Reshaping a nanobody against a RelE/ParE family toxin

The starting design is a 123-residue nanobody modelled with its third binding loop, CDR3, lying across helices and a strand of its target, a RelE/ParE family toxin from a Flavobacterium type II toxin-antitoxin system. All structures and binding effects described here come from computation, not measurement.

Target sequence: MNVIWAPQAKQDFWNNIDYLEAEWSEKVAQNFIDKVNATIKLLKNDNVLFIKTNYKSVYKIVITKHISLYYRIENTNLELLRFWNTFQDTEKFKL

Starting nanobody: EVQLVESGGGLVQPGGSLTLSCAASGFTFSRRAMAWYRQAPGKKRELVAGIRSDGRTYYMDSVKGRFTISRDNAKNSVYLQMNSLRAEDTAVYYCATSKYLIVLEGLFYFDLWGQGTLVTVSS

This is the structural model for those sequences.
């Protein structure tokens, strides 16, 4: 299964690292990175369906208490769509 | 303190070769991914080659088959062997690493940089 990062997912990932670094620490940011990697490995081994969203074929999984991954699986592709942080700009959430 | 010191840049004719070196200090080198970036005048910095702590490598399309990245963990050094150089390879070359331990598929992240070494390819 191939992992594909949408441009917004990459931007969200970096923004979340910057946020965690500034508001907490480098250790907290590293823990987020580790949890993202573990989550991607879990999703690649498949069969796990979490919270279905209103958007077609888009699923949600919690990474940390305040950061969730939105993703889609199409055929052999795991598409990472957003890493949404509930403390950041909730009014700008769009899939 | 993290320090990255590039060397080996210079003037070379088209078709020539250079070896760039980067001496690293201030972190556990063997656990960190390393990369070479370059920036030509008036252009954005671009990833040229990368090497993970496990030895897996990446190359941009235009340098595949001409450039080789390698690392020597005993010397805390990363190298870029550049062969068959072209005018378009003219740039300042930067050694880079990440403050984070990154193992994510499909993603490269580098936020610590050296001062760069100039490579000029001109007849």
């Amino acid at each position: 299964m191939n992992v594909i990062w949408a441009p917004q997912a990459k931007q969200d990932f970096w923004n979340n690292i910057d946020y965690l670094e500034a508001e907490w620490s480098e250790k907290v940011a590293q823990n987020f990175i580790d949890k993202v990697n573990a989550t991607i490995k879990l999703l690649k081994n498949d069969n796990v369906l979490f919270i279905k969203t209103n958007y077609k074929s888009v699923y949600k999984i919690v990474i940390t208490k305040h950061i969730s991954l939105y993703y889609r699986i199409e055929n052999t592709n795991l598409e990472l769509l957003r890493f949404w942080n509930t403390f950041q700009d909730t009014e700008k959430f769009k899939l | 303190e993290v320090q990255l010191v590039e060397s080996g840049g210079g003037l070379v004719q088209p078709g020539g070769s250079l070896t760039l070196s980067c001496a690293a200090s201030g972190f556990t080198f063997s656990r960190r991914a390393m990369a070479w970036y370059r920036q030509a005048p008036g252009k954005k910095r671009e990833l040229v080659a990368g090497i993970r702590s496990d030895g897996r490598t990446y190359y941009m399309d235009s340098v595949k088959g001409r450039f080789t990245i390698s690392r020597d963990n005993a010397k805390n050094s990363v190298y870029l062997q550049m062969n068959s150089l072209r005018a378009e390879d003219t740039a300042v070359y930067y050694c880079a690493t990440s403050k984070y331990l990154i193992v994510l598929e499909g993603l490269f992240y580098f936020d610590l940089w050296g001062q760069g070494t100039l490579v000029t390819v001109s007849s």

Numbering runs sequentially along each chain, not by an antibody scheme. Binder K99 forms salt bridges with target E21 and E26, while binder Y100 lies against the helices and hydrogen bonds to target E21. Binder L104, L107 and Y109 cover a hydrophobic patch that includes target W5, F13 and W14, and binder E105 pairs with target K44. Each variant below is made from, and compared with, the best design so far, called the reference. All replacements are in the binder.

The first variant combines K to R at position 99, E to G at position 105 and Y to I at position 109. K99 pairs with target E21 and E26, E105 has a salt bridge to target K44 and a backbone hydrogen bond to W5, and Y109 rests on target W14. Computed binding goes down sharply, and the nanobody can no longer be placed reliably. Glycine removes a charge and may loosen the loop, but any of the three replacements could be responsible.

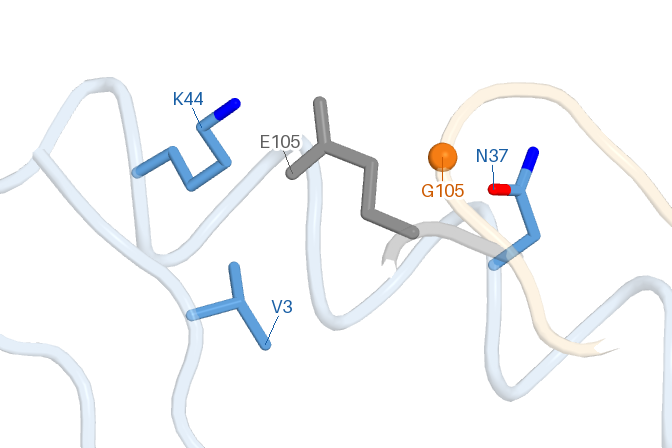
E to G at position 105, laid onto the reference pose, with the old residue in gray, the new in orange and target V3, N37 and K44 in blue. The close-ups each come from a single predicted structure, whose polar contacts are dashed; the description keeps to bonds found in a majority of the models.

Next come K to P at position 99, Y to G at position 100 and E to K at position 105. K99 and E105 supply the salt bridges, and Y100 touches target I17, E21, E26, A29, Q30 and I33. Here too computed binding goes far down, with no dependable bound structure. Plausibly the costs add up: proline cannot pair with the glutamates, glycine leaves the ring's site empty, and lysine brings a positive charge toward target K44.

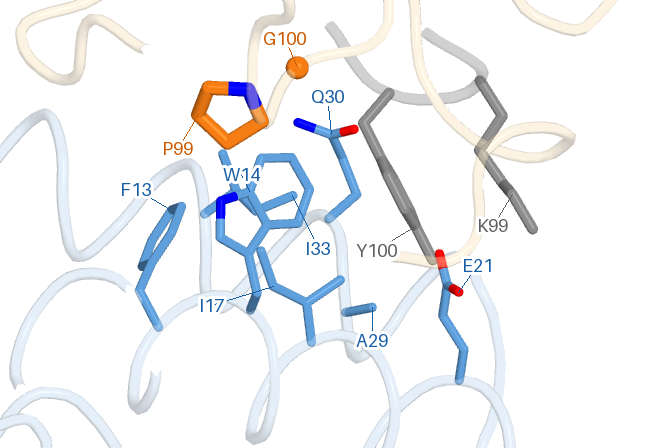
Y to G at position 100 and K to P at position 99, with target F13, W14, I17, E21, A29, Q30 and I33.

Another variant makes R to Y at position 32, L to F at position 101 and E to D at position 105. R32, in CDR1, has no steady target contact, L101 touches target Q30 and makes a backbone hydrogen bond to it, and E105 engages target W5 and K44. Computed binding goes up by a large margin, and all three replacements enter the reference. F101 keeps the hydrogen bond but not the packing. D105 keeps its hydrogen bond and salt bridge and now touches target V3. Elsewhere, binder R31 and R52 gain salt bridges to target E26 and D34 respectively, binder I102 gains contact with target F13, and binder L107 leaves target W14. The shorter acid may let the nanobody seat differently, though no single replacement can be credited.

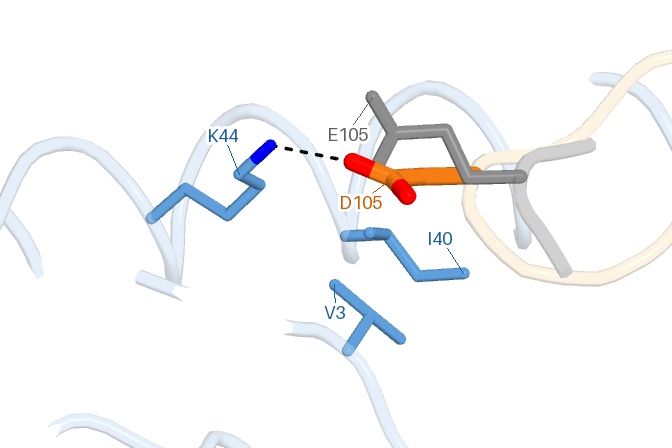
E to D at position 105, with target V3, I40 and K44.

A single replacement follows, S to G at position 98, where the serine has no lasting contact with the target. Computed binding goes up, and G98 is carried forward. The glycine makes no steady contact either, so contacts do not explain the gain. Glycine allows backbone angles that other residues disfavor, which might help the loop present the neighboring K99 and Y100.

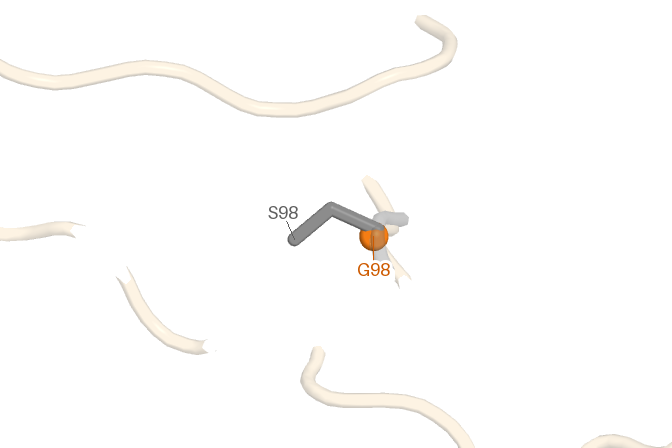
S to G at position 98, with no target residue near enough to draw.

The next variant has L to W at position 107, where the leucine lies against target W5 and F13. Computed binding stays about level, so the reference keeps leucine. W107 touches target W5 but not F13, and binder D105 loses its backbone hydrogen bond to target W5. The position seems able to accommodate a large ring without profiting from it.

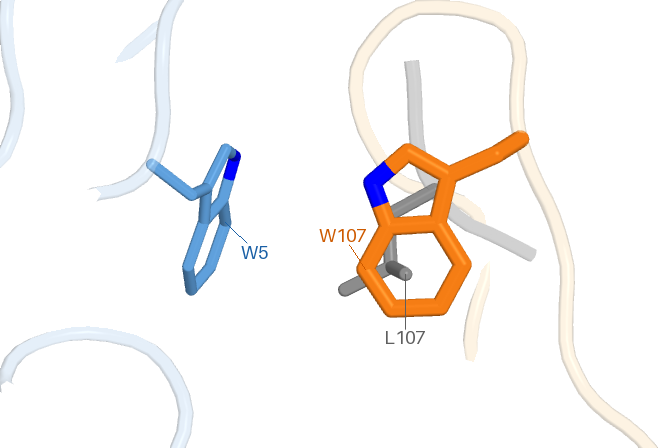
L to W at position 107 beside target W5, with the old binder laid onto the new pose.

Now consider L to Y at position 104. This leucine sits among target W5, F13, V36 and N37. With tyrosine, computed binding goes down steeply and no trustworthy pose emerges. Because the replacement stands alone, the loss belongs to this position. A long, rigid ring with a polar tip probably fits poorly in this largely hydrophobic site.

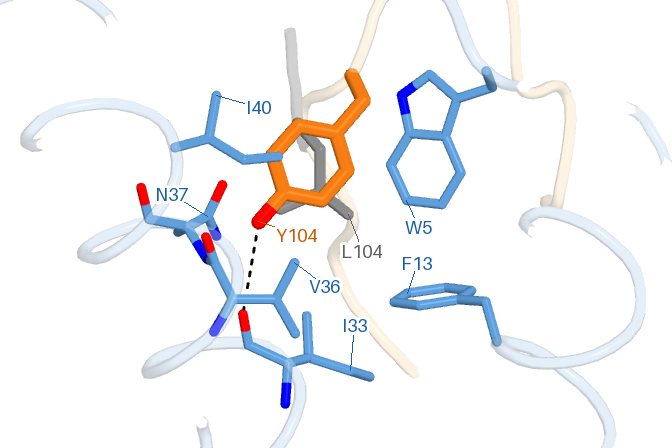
L to Y at position 104, with target W5, F13, I33, V36, N37 and I40.

Three replacements come together next: I to L at position 102, L to I at position 104 and Y to M at position 109. I102 touches target F13, W14 and I33, L104 occupies the site just described, and Y109 leans on target W14. The result is that computed binding goes down a long way. L102 and I104 keep the same partners, while M109 only grazes target W14. Losing the aromatic contact may be the cause, or moving the branch points of the other two side chains may spoil their fit. Touching the same residues does not guarantee equally good packing.

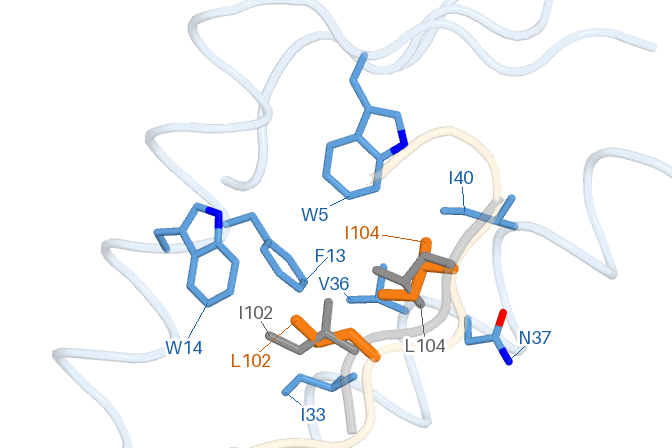
L to I at position 104 and I to L at position 102, with target W5, F13, W14, I33, V36, N37 and I40.

The following variant carries K to R at position 99, V to T at position 103 and D to G at position 105. K99 bridges target E21 and E26, V103 brushes target N37, and D105 contacts target V3, W5 and K44. Computed binding goes down heavily, leaving the bound arrangement uncertain. Losing the acid opposite target K44 is a reasonable suspect, but R99 and G105 appear together here as in the first variant, so their effects cannot be separated.

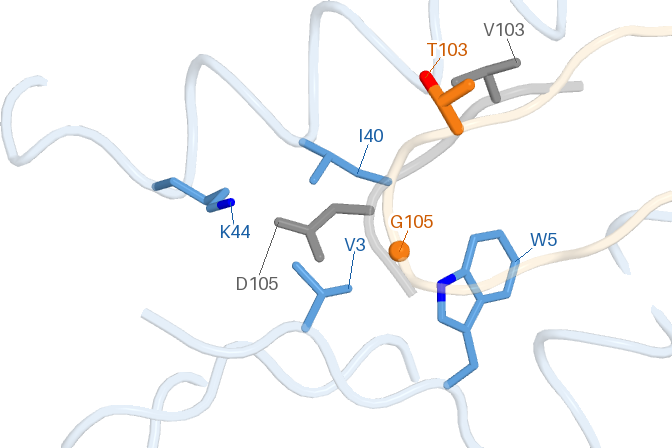
D to G at position 105 and V to T at position 103, with target V3, W5, I40 and K44.

In CDR2, R to Y at position 52 replaces an arginine that touches target Q30 and forms a salt bridge with D34. This one change sends computed binding far down. Tyrosine still reaches target Q30, but the salt bridge is gone, and binder I102 loses contact with target F13. The charge pair likely helps hold the nanobody at an angle that suits CDR3.

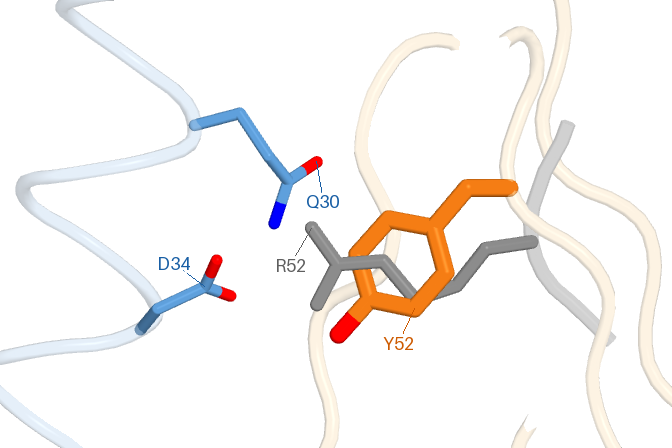
R to Y at position 52, with target Q30 and D34.

Another combination is K to N at position 99, F to L at position 101 and I to Y at position 102. The old residues contact, in turn, target E21 and E26, target Q30, and target F13, W14 and I33. Computed binding goes down sharply, without a reliable placement to inspect. Asparagine cannot form the salt bridges and tyrosine may crowd the hydrophobic patch, either of which could account for the loss.

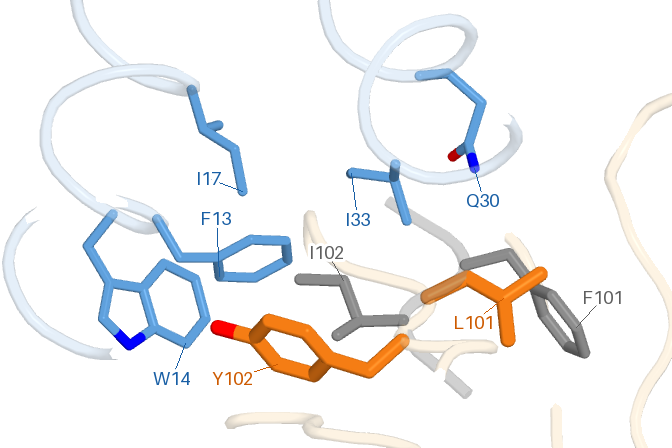
I to Y at position 102 and F to L at position 101, laid onto the reference pose, with target F13, W14, I17, Q30 and I33.

Next is F to N at position 101 alone. The phenylalanine's only steady contact is a backbone hydrogen bond to target Q30. Computed binding goes down greatly. N101 preserves that bond, but binder R52 loses its salt bridge to target D34. The ring may therefore support the binder's own loop arrangement, a role that its target contacts would not reveal.

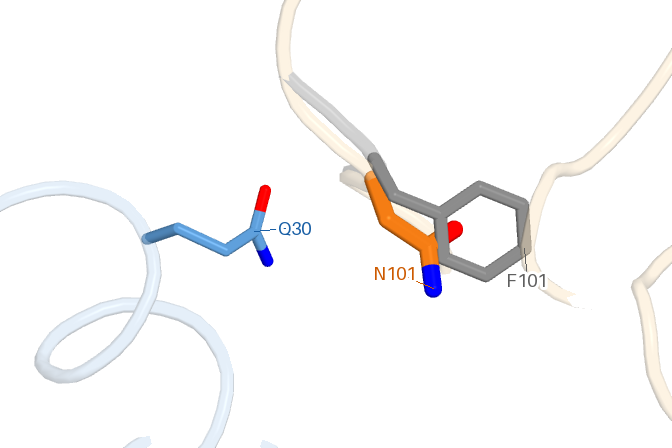
F to N at position 101, beside target Q30.

A further variant joins G to R at position 55, V to A at position 103 and F to E at position 108. G55 and F108 have no steady target contact, and V103 only skims target N37. Computed binding goes up, and the reference takes on all three. R55 and E108 make no steady contact either, and A103 still just skims target N37. The contacts offer no explanation; an effect on loop shape or longer-range electrostatics is possible.

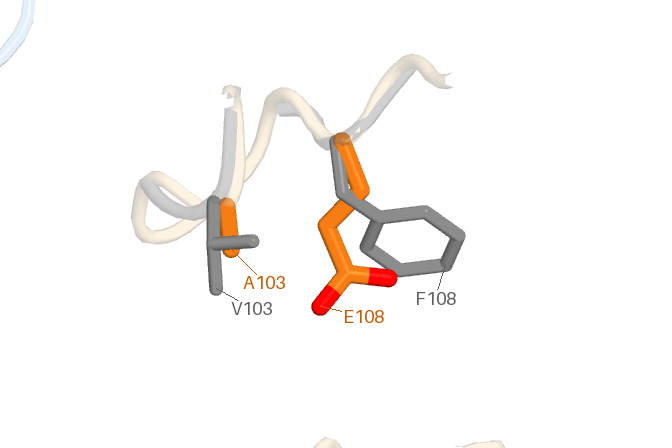
V to A at position 103 and F to E at position 108, with no target residue close enough to show.

On this reference come K to R at position 99, F to L at position 101 and L to F at position 104. K99 pairs with target E21 and E26, F101 bonds to target Q30, and L104 now touches target W5, F13 and N37. Computed binding goes far down. R99 retains both salt bridges and F104 adds target V36 and I40, but L101 loses the backbone hydrogen bond. Binder Y100 trades packing against target I17 for E21, and binder L107 picks up target K10. A bulkier residue at 104, or the missing ring at 101, may shift the loop out of its preferred seat.

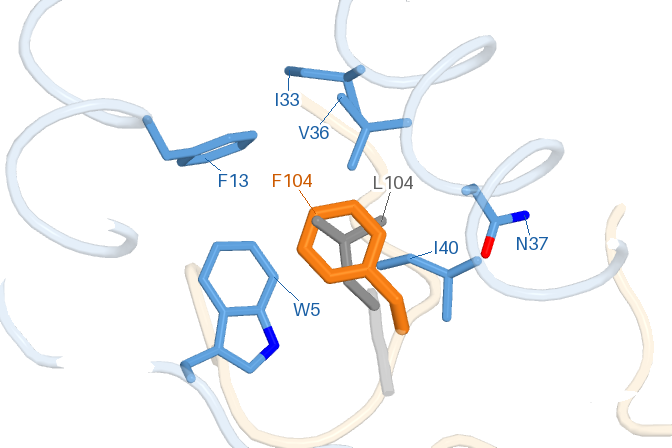
L to F at position 104, with target W5, F13, I33, V36, N37 and I40.

The next set is R to N at position 52, F to K at position 101 and D to E at position 105. R52 pairs with target D34, F101 bonds to target Q30, and D105 meets target V3, W5 and K44. Computed binding goes down by a wide margin, and the pose becomes uncertain. Glutamate at 105 paired with target K44 in the starting design, so suspicion falls more on positions 52 and 101, each already sensitive to a lone replacement.

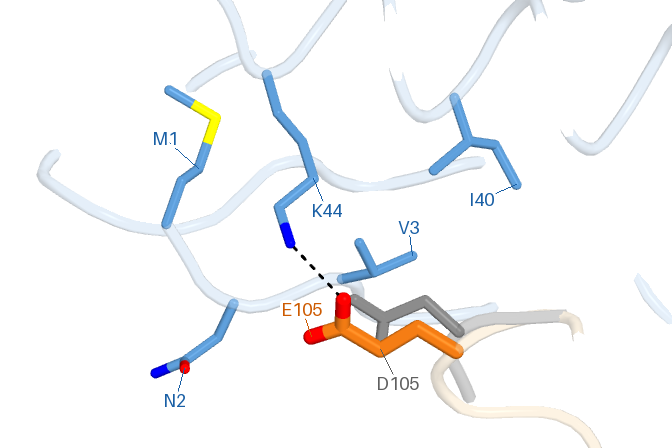
D to E at position 105, with target M1, N2, V3, I40 and K44.

Another variant makes R to S at position 56, Y to A at position 100 and L to R at position 104. R56 lightly contacts target D34, Y100 spreads across the helices and bonds to target E21, and L104 nestles against target W5, F13 and N37. Computed binding goes down severely, and no convincing complex is predicted. Alanine gives up a broad contact surface and arginine brings charge into a hydrophobic site, both probably costly.

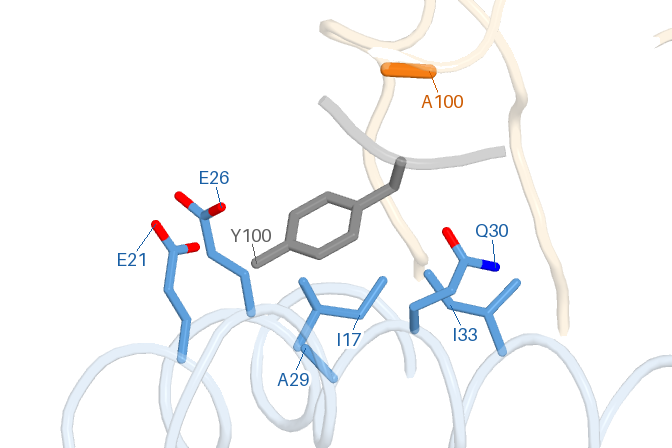
Y to A at position 100, laid onto the reference pose, with target I17, E21, E26, A29, Q30 and I33.

Now take L to F at position 104, D to G at position 105 and L to I at position 107. Both leucines touch target W5 and F13, L104 also meets target N37, and D105 contacts target V3, W5 and K44. Computed binding goes down sharply. F104 adds target I33, V36 and I40, I107 adds target K10 and W14, and binder Y100 gains packing against target E21. G105 keeps the backbone hydrogen bond but loses target V3 and the K44 salt bridge. The added contacts may reflect crowding, or may simply fail to repay the lost charge pair.

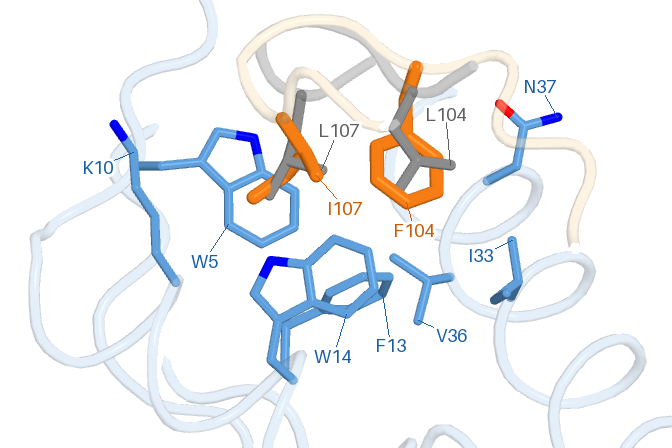
L to F at position 104 and L to I at position 107, with target W5, K10, F13, W14, I33, V36 and N37.

The best design overall carries Y32, R55, G98, F101, A103, D105 and E108. Its computed binding is far above that of the start, and its interface is predicted with confidence.

Final nanobody: EVQLVESGGGLVQPGGSLTLSCAASGFTFSRYAMAWYRQAPGKKRELVAGIRSDRRTYYMDSVKGRFTISRDNAKNSVYLQMNSLRAEDTAVYYCATGKYFIALDGLEYFDLWGQGTLVTVSS

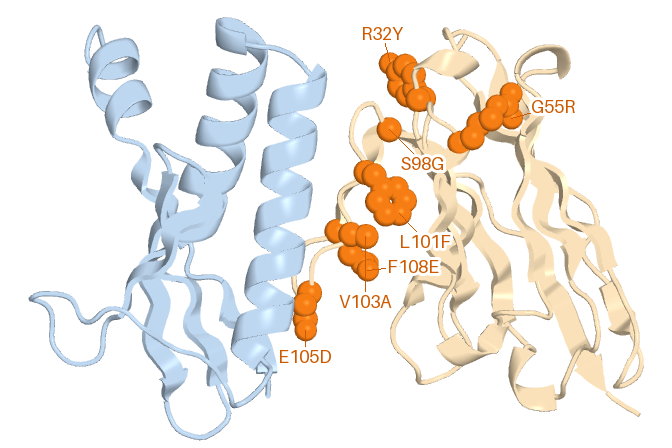
The whole final complex, with the target in pale blue, the binder in pale orange and side chains that differ from the start as orange spheres.

Against this target, the predictions favor a closely fitted hydrophobic CDR3 flanked by charge pairs. Binder I102, L104 and L107 cover the patch around target W5, F13 and W14, binder Y109 adds a ring against target W14, and binder Y100 spans the helical surface while hydrogen bonding to target E21. Around them, the favored design has lysine at 99 for target E21 and E26, arginine at 52 for target D34, and aspartate at 105 for target K44. Single replacements give the clearest support for R52, G98, F101 and L104, of which G98 and F101 probably act through loop shape. Most other preferences rest on modelled contacts and combined replacements.

Position 107 tolerates tryptophan without predicted gain. The predictions argue against an aromatic or charged residue at 104, a small one at 100, giving up the ring at 101 and removing any of the salt bridges. They also discourage adding bulk merely to touch more of the target, and favor side chains that match its shape and charges.